# Fitting an antibody to a surface of arginines and nonpolar side chains

An arginine asks two things of a binding partner: polar groups to meet its charged tip, and close packing along the rest of its side chain. The largely helical site considered here, on a Se/S carrier protein-like domain-containing protein from Eubacteriales, sets arginines among aromatic and aliphatic residues, so a binder must accommodate charge and nonpolar surface together.

Target sequence: MNFFVINAKSMTQAEKARLYLARSGIKSVVMRTTGRSGCTFSLKIFGEKGTVCPLLSRVGISCDIPR

Starting antibody Fv: VH: QVQLVQSGAEVKKPGASVKVSCKASGYTFTNNDINWVRQATGQGLEWMGGMEPEEGLTGYAQKFQGRVTMTTNTAISTAYMELSSLRSEDTAVYYCVRSVVYQRSGSLINFFDPWGQGTLVTVSS VL: QSVLTQPPSASGTPGQRVTISCSGSSSNIGRESVSWYQQLPGTAPKLLIYSNNKRPSGVPDRFSGSKSGTSASLAIGGLQSEDEADYYCAALDSSLNTYEVFGGGTRLTVL

The predicted pose of the binder on its target:
């Protein structure tokens, strides 16, 4: 199963994106990671970046890929 | 059965704003995005932006960033598009349209159905 | 210039088969499903084909769609006078500033 990860500014933003994708049958998981500046949030999305990111952009969700 | 009914034609002066409404019926309004697409006379279709009504997400085409606002009132199943600082080149028919998106066999299906009847906005001096 | 390229016009006689091409790239048609819209004179567009080749209820089977690589095609068999309309292809596009893109439209004339 192919996946990619995008950064989220907050738990709320990540959950909104997850719920939006779930409406279309696209599975995703919100993740919390600990970094030097505290907790960060990301969304693991099961699908192809080139396919899902245009859908996200259409409703204003940026595909901000972690480094 | 699924239907989008838009507000009537508008005549505006340059510099004014217009707000077009789009009332949905025949489906659960929050299950799908509403998109706005315009068509100048004798021209093609141009996507302006999309609105997800459950979470309040909006995305705008770069050309319209700063001039367009898309909102909804979910209690009455109605979407709105407001375009400000109108110019003569904004004269067009404005359509609301529902997008249907789902994943099947690893492919993302995406299409527009139905379209509203269109709202003519004329911008003239 | 549209991201998806269609011929600006096409023509045929009643009973003929005509095709309308839609040329894109790996960032749209090469990855995304294609839909087609029919716009009769003075009316709103109507969904004609989705998922590359599927017809919604009420669309006659003389309309068919196909996709190969980065190009899509709409075929209309048994051409009728009521098929005179503008036809648009559409797909999501994954390039920078990604969103829904339409072809420039093809005006079909039935001679």
């Amino acid at each position: 199963m192919n996946f990619f990860v995008i950064n989220a500014k907050s738990m709320t933003q990540a959950e909104k994106a997850r719920l939006y994708l779930a409406r279309s049958g696209i599975k995703s998981v919100v993740m919390r990671t600990t970094g030097r500046s505290g907790c960060t949030f990301s969304l693991k999305i099961f699908g192809e970046k080139g396919t899902v990111c245009p859908l996200l952009s259409r409703v204003g969700i940026s595909c901000d890929i972690p480094r | 059965q699924v239907q989008l009914v838009q507000s009537g034609a508008e005549v505006k002066k340059p510099g004014a704003s217009v707000k077009v409404s789009c009332k949905a019926s025949g489906y659960t309004f929050t299950n799908n995005d509403i998109n706005w697409v315009r068509q100048a006379t004798g021209q093609g279709l141009e996507w302006m932006g999309g609105m997800e009504p459950e979470e309040g997400l909006t995305g705008y085409a770069q050309k319209f960033q700063g001039r367009v606002t898309m909102t909804t009132n979910t209690a009455i199943s109605t979407a709105y598009m407001e375009l400000s600082s109108l110019r003569s080149e904004d004269t067009a028919v404005y359509y609301c349209v529902r997008s249907v998106v789902y994943q099947r066999s690893g492919s993302l299906i995406n299409f527009f159905d139905p379209w509203g009847q269109g709202t003519l906005v004329t911008v003239s001096s | 210039q549209s991201v998806l390229t269609q011929p600006p016009s096409a023509s045929g006689t009643p009973g003929q088969r005509v095709t309308i091409s839609c040329s894109g790239s790996s960032s749209n048609i090469g990855r995304e499903s294609v839909s087609w819209y029919q716009q009769l004179p003075g009316t709103a567009p109507k969904l004609l084909i989705y998922s590359n080749n599927k017809r919604p209820s009420g669309v006659p089977d003389r309309f068919s769609g196909s996709k190969s690589g980065t190009s899509a095609s709409l075929a209309i068999g048994g051409l009728q006078s009521e098929d005179e309309a503008d036809y648009y292809c559409a797909a999501l596009d994954s390039s920078l500033n990604t969103y829904e893109v339409f072809g420039g439209g093809t005006r079909l004339t039935v001679l």

All structures were computer models, and every effect on binding was predicted from them, not measured. H: and L: mark the antibody's heavy and light chains, while target residues have no prefix. Numbering is sequential along each chain and follows no antibody scheme. Each step was compared with the baseline, the best design up to that point.

## 1. H:T58I/H:S99A

With H:T58I/H:S99A the modelled interaction got stronger, and both replacements entered the baseline. In CDR-H2, H:I58 kept the backbone hydrogen bond to V59 but lost the one to G60. In CDR-H3, alanine gave up serine's hydrogen bond to R58. Elsewhere, H:E55 gained packing against L19, while H:E52 lost V59 and H:L108 lost T51. These contacts did not readily explain the gain, and neither replacement could be credited alone.

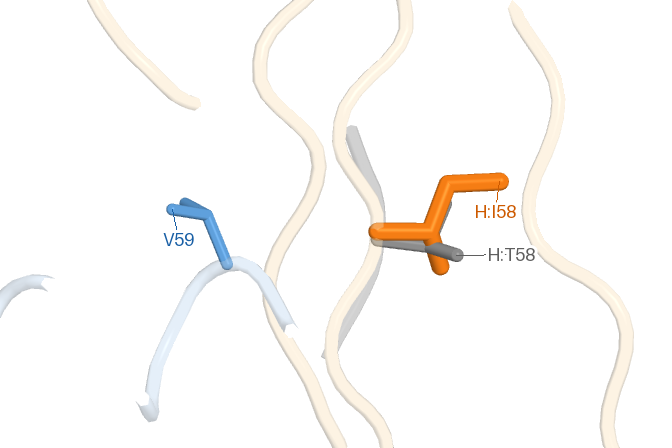
H:T58I beside V59, with the old side chain in gray, the new one in orange and the target in blue. Dashes in these pictures mark polar contacts in a single prediction; the text counts only contacts that most of the models share.

## 2. L:Y99S

L:Y99S, in CDR-L3, was predicted to be helpful and was carried forward. Tyrosine had rested against S57 and R58; serine kept the R58 contact, and L:L92 now reached L55. Removing the bulky ring may have let the loop settle more closely against the helix.

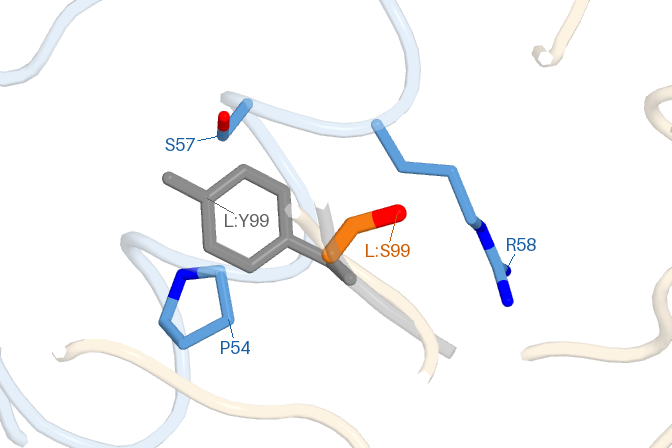
L:Y99S with target residues P54, S57 and R58.

## 3. H:G50P/H:Q103R

The H:G50P/H:Q103R variant was expected to be a much weaker binder and was discarded. H:G50 in CDR-H2 had grazed R58, while H:Q103 in CDR-H3 had bonded to the S24 backbone and leaned on I26. The variant could not be placed reliably on the target. Proline may have distorted the backbone, or arginine may have been repelled by an already positive site.

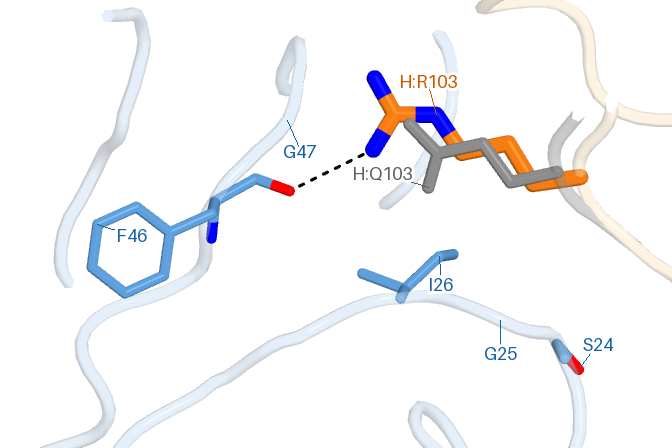
H:Q103R near target residues S24, G25 and I26.

## 4. H:L57V

H:L57V made the modelled interaction much weaker, so the baseline stood. This CDR-H2 leucine had lain against K16, Y20, V59 and I61. With valine, no dependable binding arrangement emerged. Valine is also nonpolar, but it is shorter and branches nearer the backbone, which suggests that reach and shape mattered here.

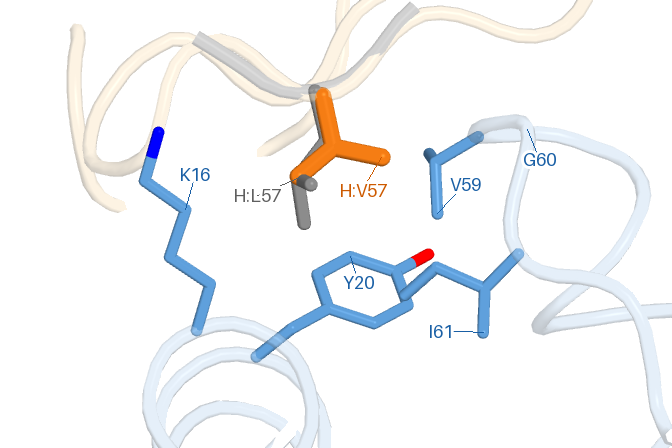
H:L57V overlaid on the earlier design's pose, among K16, Y20, V59 and I61.

## 5. H:V101E/H:Q103N

The CDR-H3 pair H:V101E/H:Q103N was predicted to be very harmful and was not kept. Glutamate retained valine's contact with L55 and formed salt bridges to R23 and R58, but lost the backbone hydrogen bond to S24. Asparagine preserved glutamine's contacts and added packing and a hydrogen bond at G25. Meanwhile, L:L92 lost contact with R58. The new polar contacts may not have repaid the cost of stripping water from a charge beside L55.

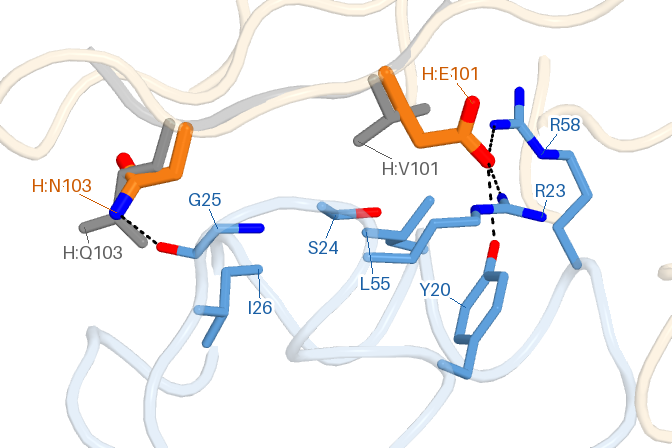
H:V101E and H:Q103N with R23, S24, G25, I26, L55 and R58.

## 6. H:G59D/L:D93M

After H:G59D/L:D93M, the modelled interaction became far weaker, and the baseline was retained. H:G59 in CDR-H2 had skimmed the stretch from S57 to G60, and L:D93 in CDR-L3 had only brushed P54. The new complex was too uncertain to interpret. Aspartate may have lacked room where glycine had fitted, although methionine could also have contributed.

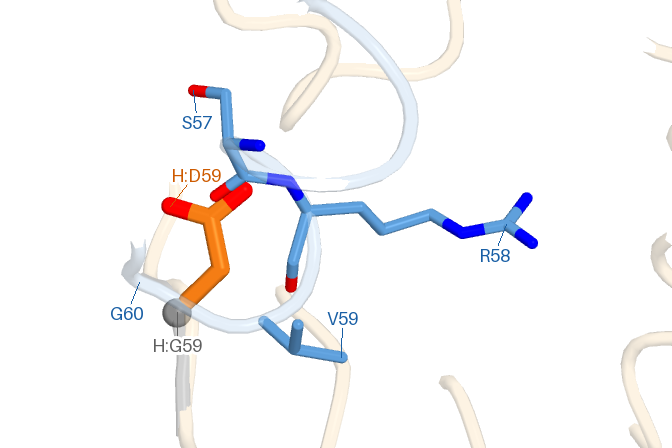
H:G59D superimposed on the earlier design's pose, beside S57, R58, V59 and G60.

## 7. H:V101D/L:E100M

H:V101D/L:E100M was expected to give a weaker binder and was set aside. Aspartate kept valine's contacts with S24 and L55 and formed a salt bridge to R58, as did H:D33. However, methionine removed the CDR-L3 salt bridge to R58, which also lost its hydrogen bond with H:N110 and its packing against L:L92. New acidic partners apparently could not substitute for the arginine's original surroundings.

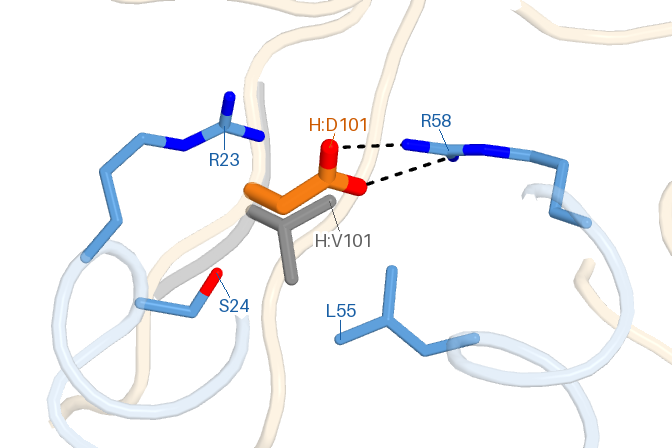
H:V101D with target residues R23, S24, L55 and R58.

## 8. H:F112V

The CDR-H3 replacement H:F112V was predicted to be very harmful, so phenylalanine stayed. Its ring had made only glancing contact with R58, and valine made no consistent contact with the target. L:S99 gained a hydrogen bond to R58, while L:L92 lost its packing there. The ring may have supported the antibody residues around that arginine.

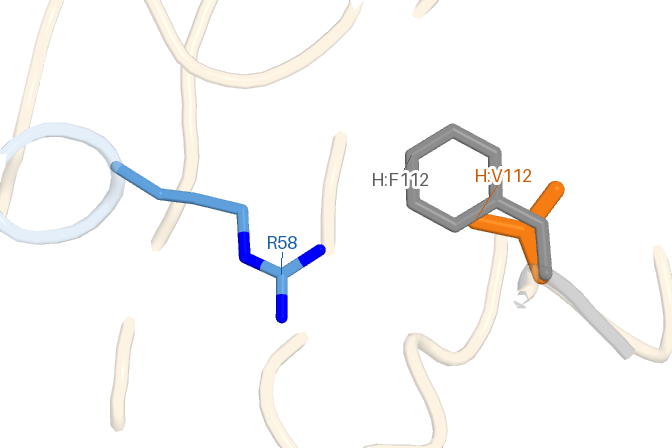
H:F112V and target residue R58.

## 9. H:S107K/L:N52D

The H:S107K/L:N52D variant was expected to be a stronger binder and became the baseline. Neither position, in CDR-H3 and CDR-L2 respectively, made lasting contact with the target before or after. Direct contacts therefore did not explain the result; an effect on loop shape or longer-range electrostatics was possible.

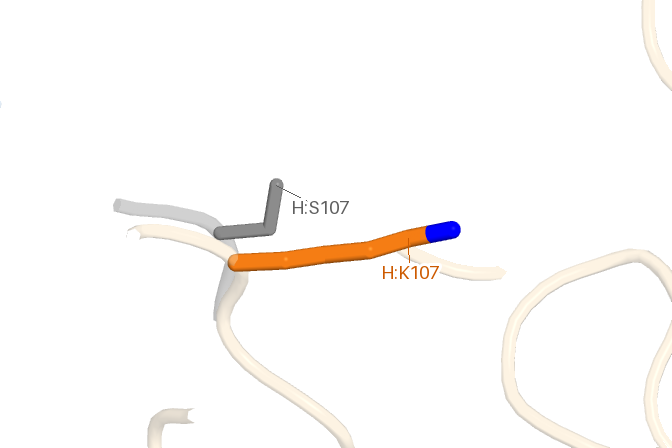
H:S107K, with no target residue close enough to be drawn.

## 10. H:I58V/H:G59A

With H:I58V/H:G59A in CDR-H2, the modelled interaction got much weaker, and neither replacement was kept. Valine preserved the backbone bond to V59, and alanine pressed against R58 and V59, which glycine had scarcely reached. H:E55 lost L19, and L:S99 lost a hydrogen bond to S57 that the baseline had by then acquired. Even a methyl group may have shifted the fit, though its effect was not isolated.

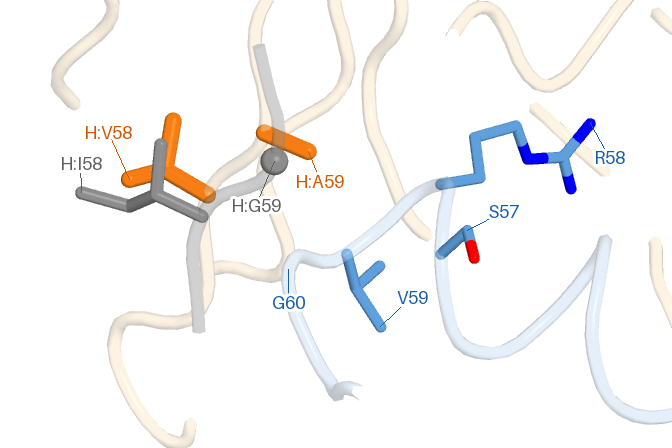
H:I58V and H:G59A beside S57, R58, V59 and G60.

## 11. H:G59E/H:F112Q

H:G59E/H:F112Q was predicted to be strongly harmful and was dropped. Glutamate packed along S57 to G60, while glutamine lost phenylalanine's faint contact with R58. H:D33 gained a salt bridge to R58, but L:L92 lost that arginine and L:S99 lost its bond to S57. Both positions had featured in earlier losses, so either replacement could have been responsible.

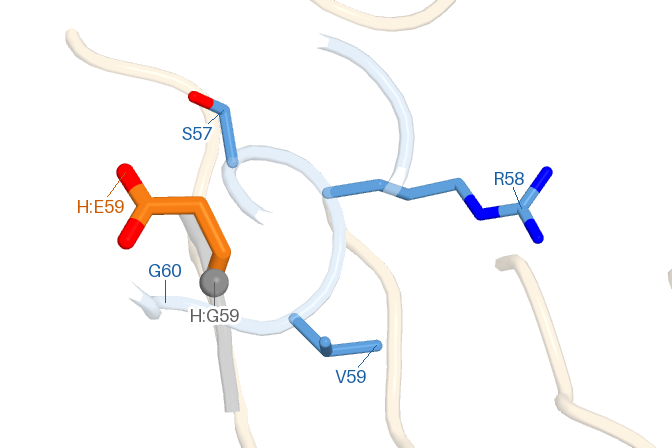
H:G59E alongside the target stretch from S57 to G60.

## 12. H:D33W

H:D33W, in CDR-H1, was expected to yield a far weaker binder, leaving the baseline unchanged. Aspartate had packed against Y20, hydrogen-bonded to it and formed a salt bridge with R23. Tryptophan gave no trustworthy model of the complex. Loss of the charge and the added bulk were both plausible causes.

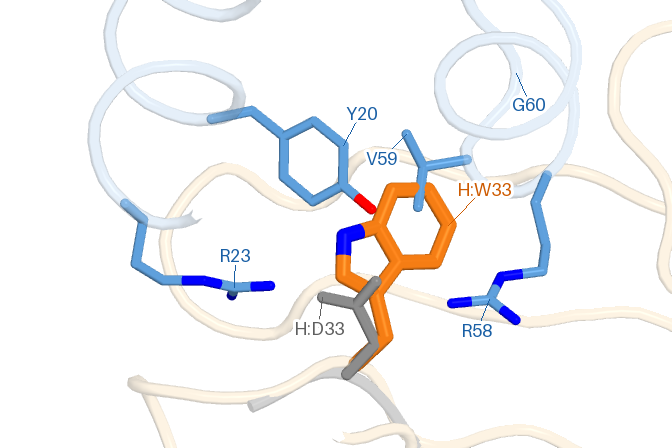
H:D33W laid onto the earlier design's pose, near Y20, R23 and R58.

## 13. H:N35H/L:L92I

The modelled interaction became much weaker with H:N35H/L:L92I, which was not carried forward. In CDR-H1, histidine packed against R58, where asparagine had made little contact. In CDR-L3, isoleucine kept P54 but lost leucine's contacts with L55 and R58, and the bond from L:S99 to S57 also disappeared. Altered branching may have spoiled the fit, or histidine may have crowded the arginine.

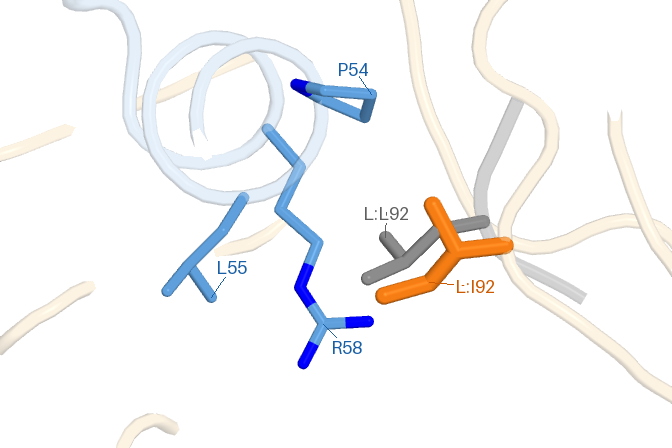
L:L92I with target residues P54, L55 and R58.

## 14. H:L57S

H:L57S was predicted to be very harmful, and leucine remained. As with valine, the variant's position on the target was uncertain. Small, polar serine probably could not cover the K16, Y20, V59 and I61 patch that leucine had spanned.

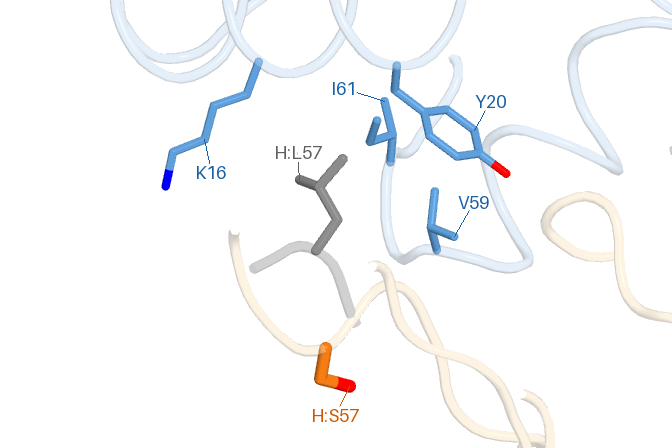
H:L57S overlaid on the earlier design's pose, with K16, Y20, V59 and I61.

## 15. H:N32H/H:Q103L

H:N32H/H:Q103L weakened the modelled interaction and was discarded. Histidine in CDR-H1 only brushed R23, as asparagine had. Leucine kept glutamine's contacts with S24 and I26 and added G25. Elsewhere, H:N35 gained packing against R58 and H:V101 a backbone bond to S24, but L:L92 lost R58 and L:S99 lost its bond to S57. These light-chain losses may have outweighed the gains.

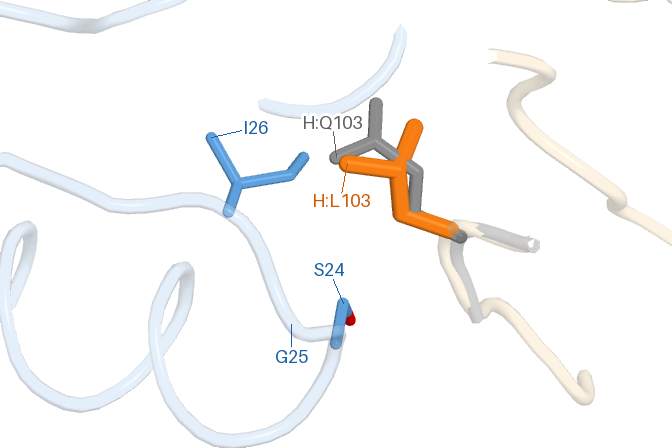
H:Q103L beside S24, G25 and I26.

## 16. H:E52Y/L:L92W

The H:E52Y/L:L92W variant was expected to be a weaker binder and was not adopted. Tyrosine in CDR-H2 kept contact with Y20 but traded the R23 salt bridge for packing. Tryptophan retained P54 and R58 while exchanging L55 for S57. L:T98 also reached S57, but H:W47 lost R58, H:L108 lost T51 and L:R31 lost G50. The lost charge pair and displacement by the larger rings may both have mattered.

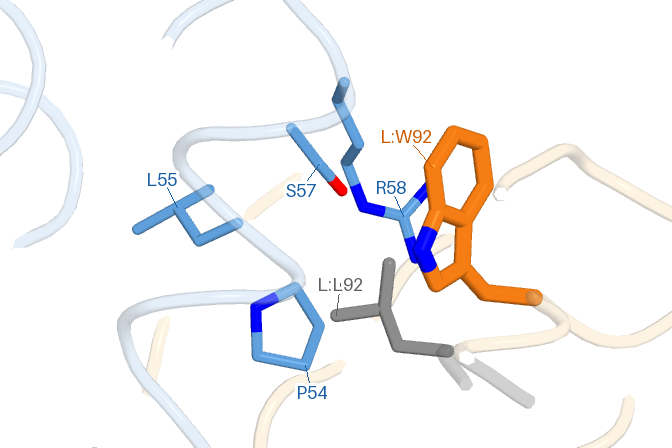
L:L92W among P54, L55, S57 and R58.

## The resulting design and what the site asks for

The best design combined H:T58I/H:S99A/H:S107K with L:N52D/L:Y99S. It was expected to be a much stronger binder than the starting antibody, and its interface was modelled with confidence.

Final sequence: VH: QVQLVQSGAEVKKPGASVKVSCKASGYTFTNNDINWVRQATGQGLEWMGGMEPEEGLIGYAQKFQGRVTMTTNTAISTAYMELSSLRSEDTAVYYCVRAVVYQRSGKLINFFDPWGQGTLVTVSS VL: QSVLTQPPSASGTPGQRVTISCSGSSSNIGRESVSWYQQLPGTAPKLLIYSDNKRPSGVPDRFSGSKSGTSASLAIGGLQSEDEADYYCAALDSSLNTSEVFGGGTRLTVL

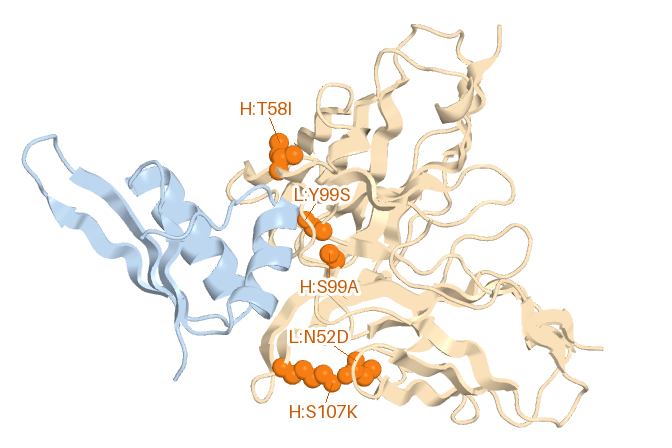
The whole final complex, with the target in pale blue, the binder in pale orange and the side chains that differ from the start as orange spheres.

The predictions favored acidic partners at particular positions: H:D33 and H:E52 for R23, and L:E100 for R58. R58 was further enclosed by a hydrogen bond with H:N110 and by packing from H:W47, L:L92 and a small serine at L:99, with H:F112 as a likely aromatic support. For nonpolar packing, they favored leucine at H:57 against Y20, V59 and I61, and aliphatic side chains at H:101, H:108 and L:92 around L55. Backbone hydrogen bonds joined H:I58 to V59 and H:Q103 to S24.

The predictions argued most directly against shortening H:L57, shrinking H:F112 or putting a bulky ring in place of H:D33. Paired replacements also cautioned against adding a side chain at H:G59 or an acid at H:V101. Overall, they favored preserving the fit around R58 over collecting extra salt bridges to it.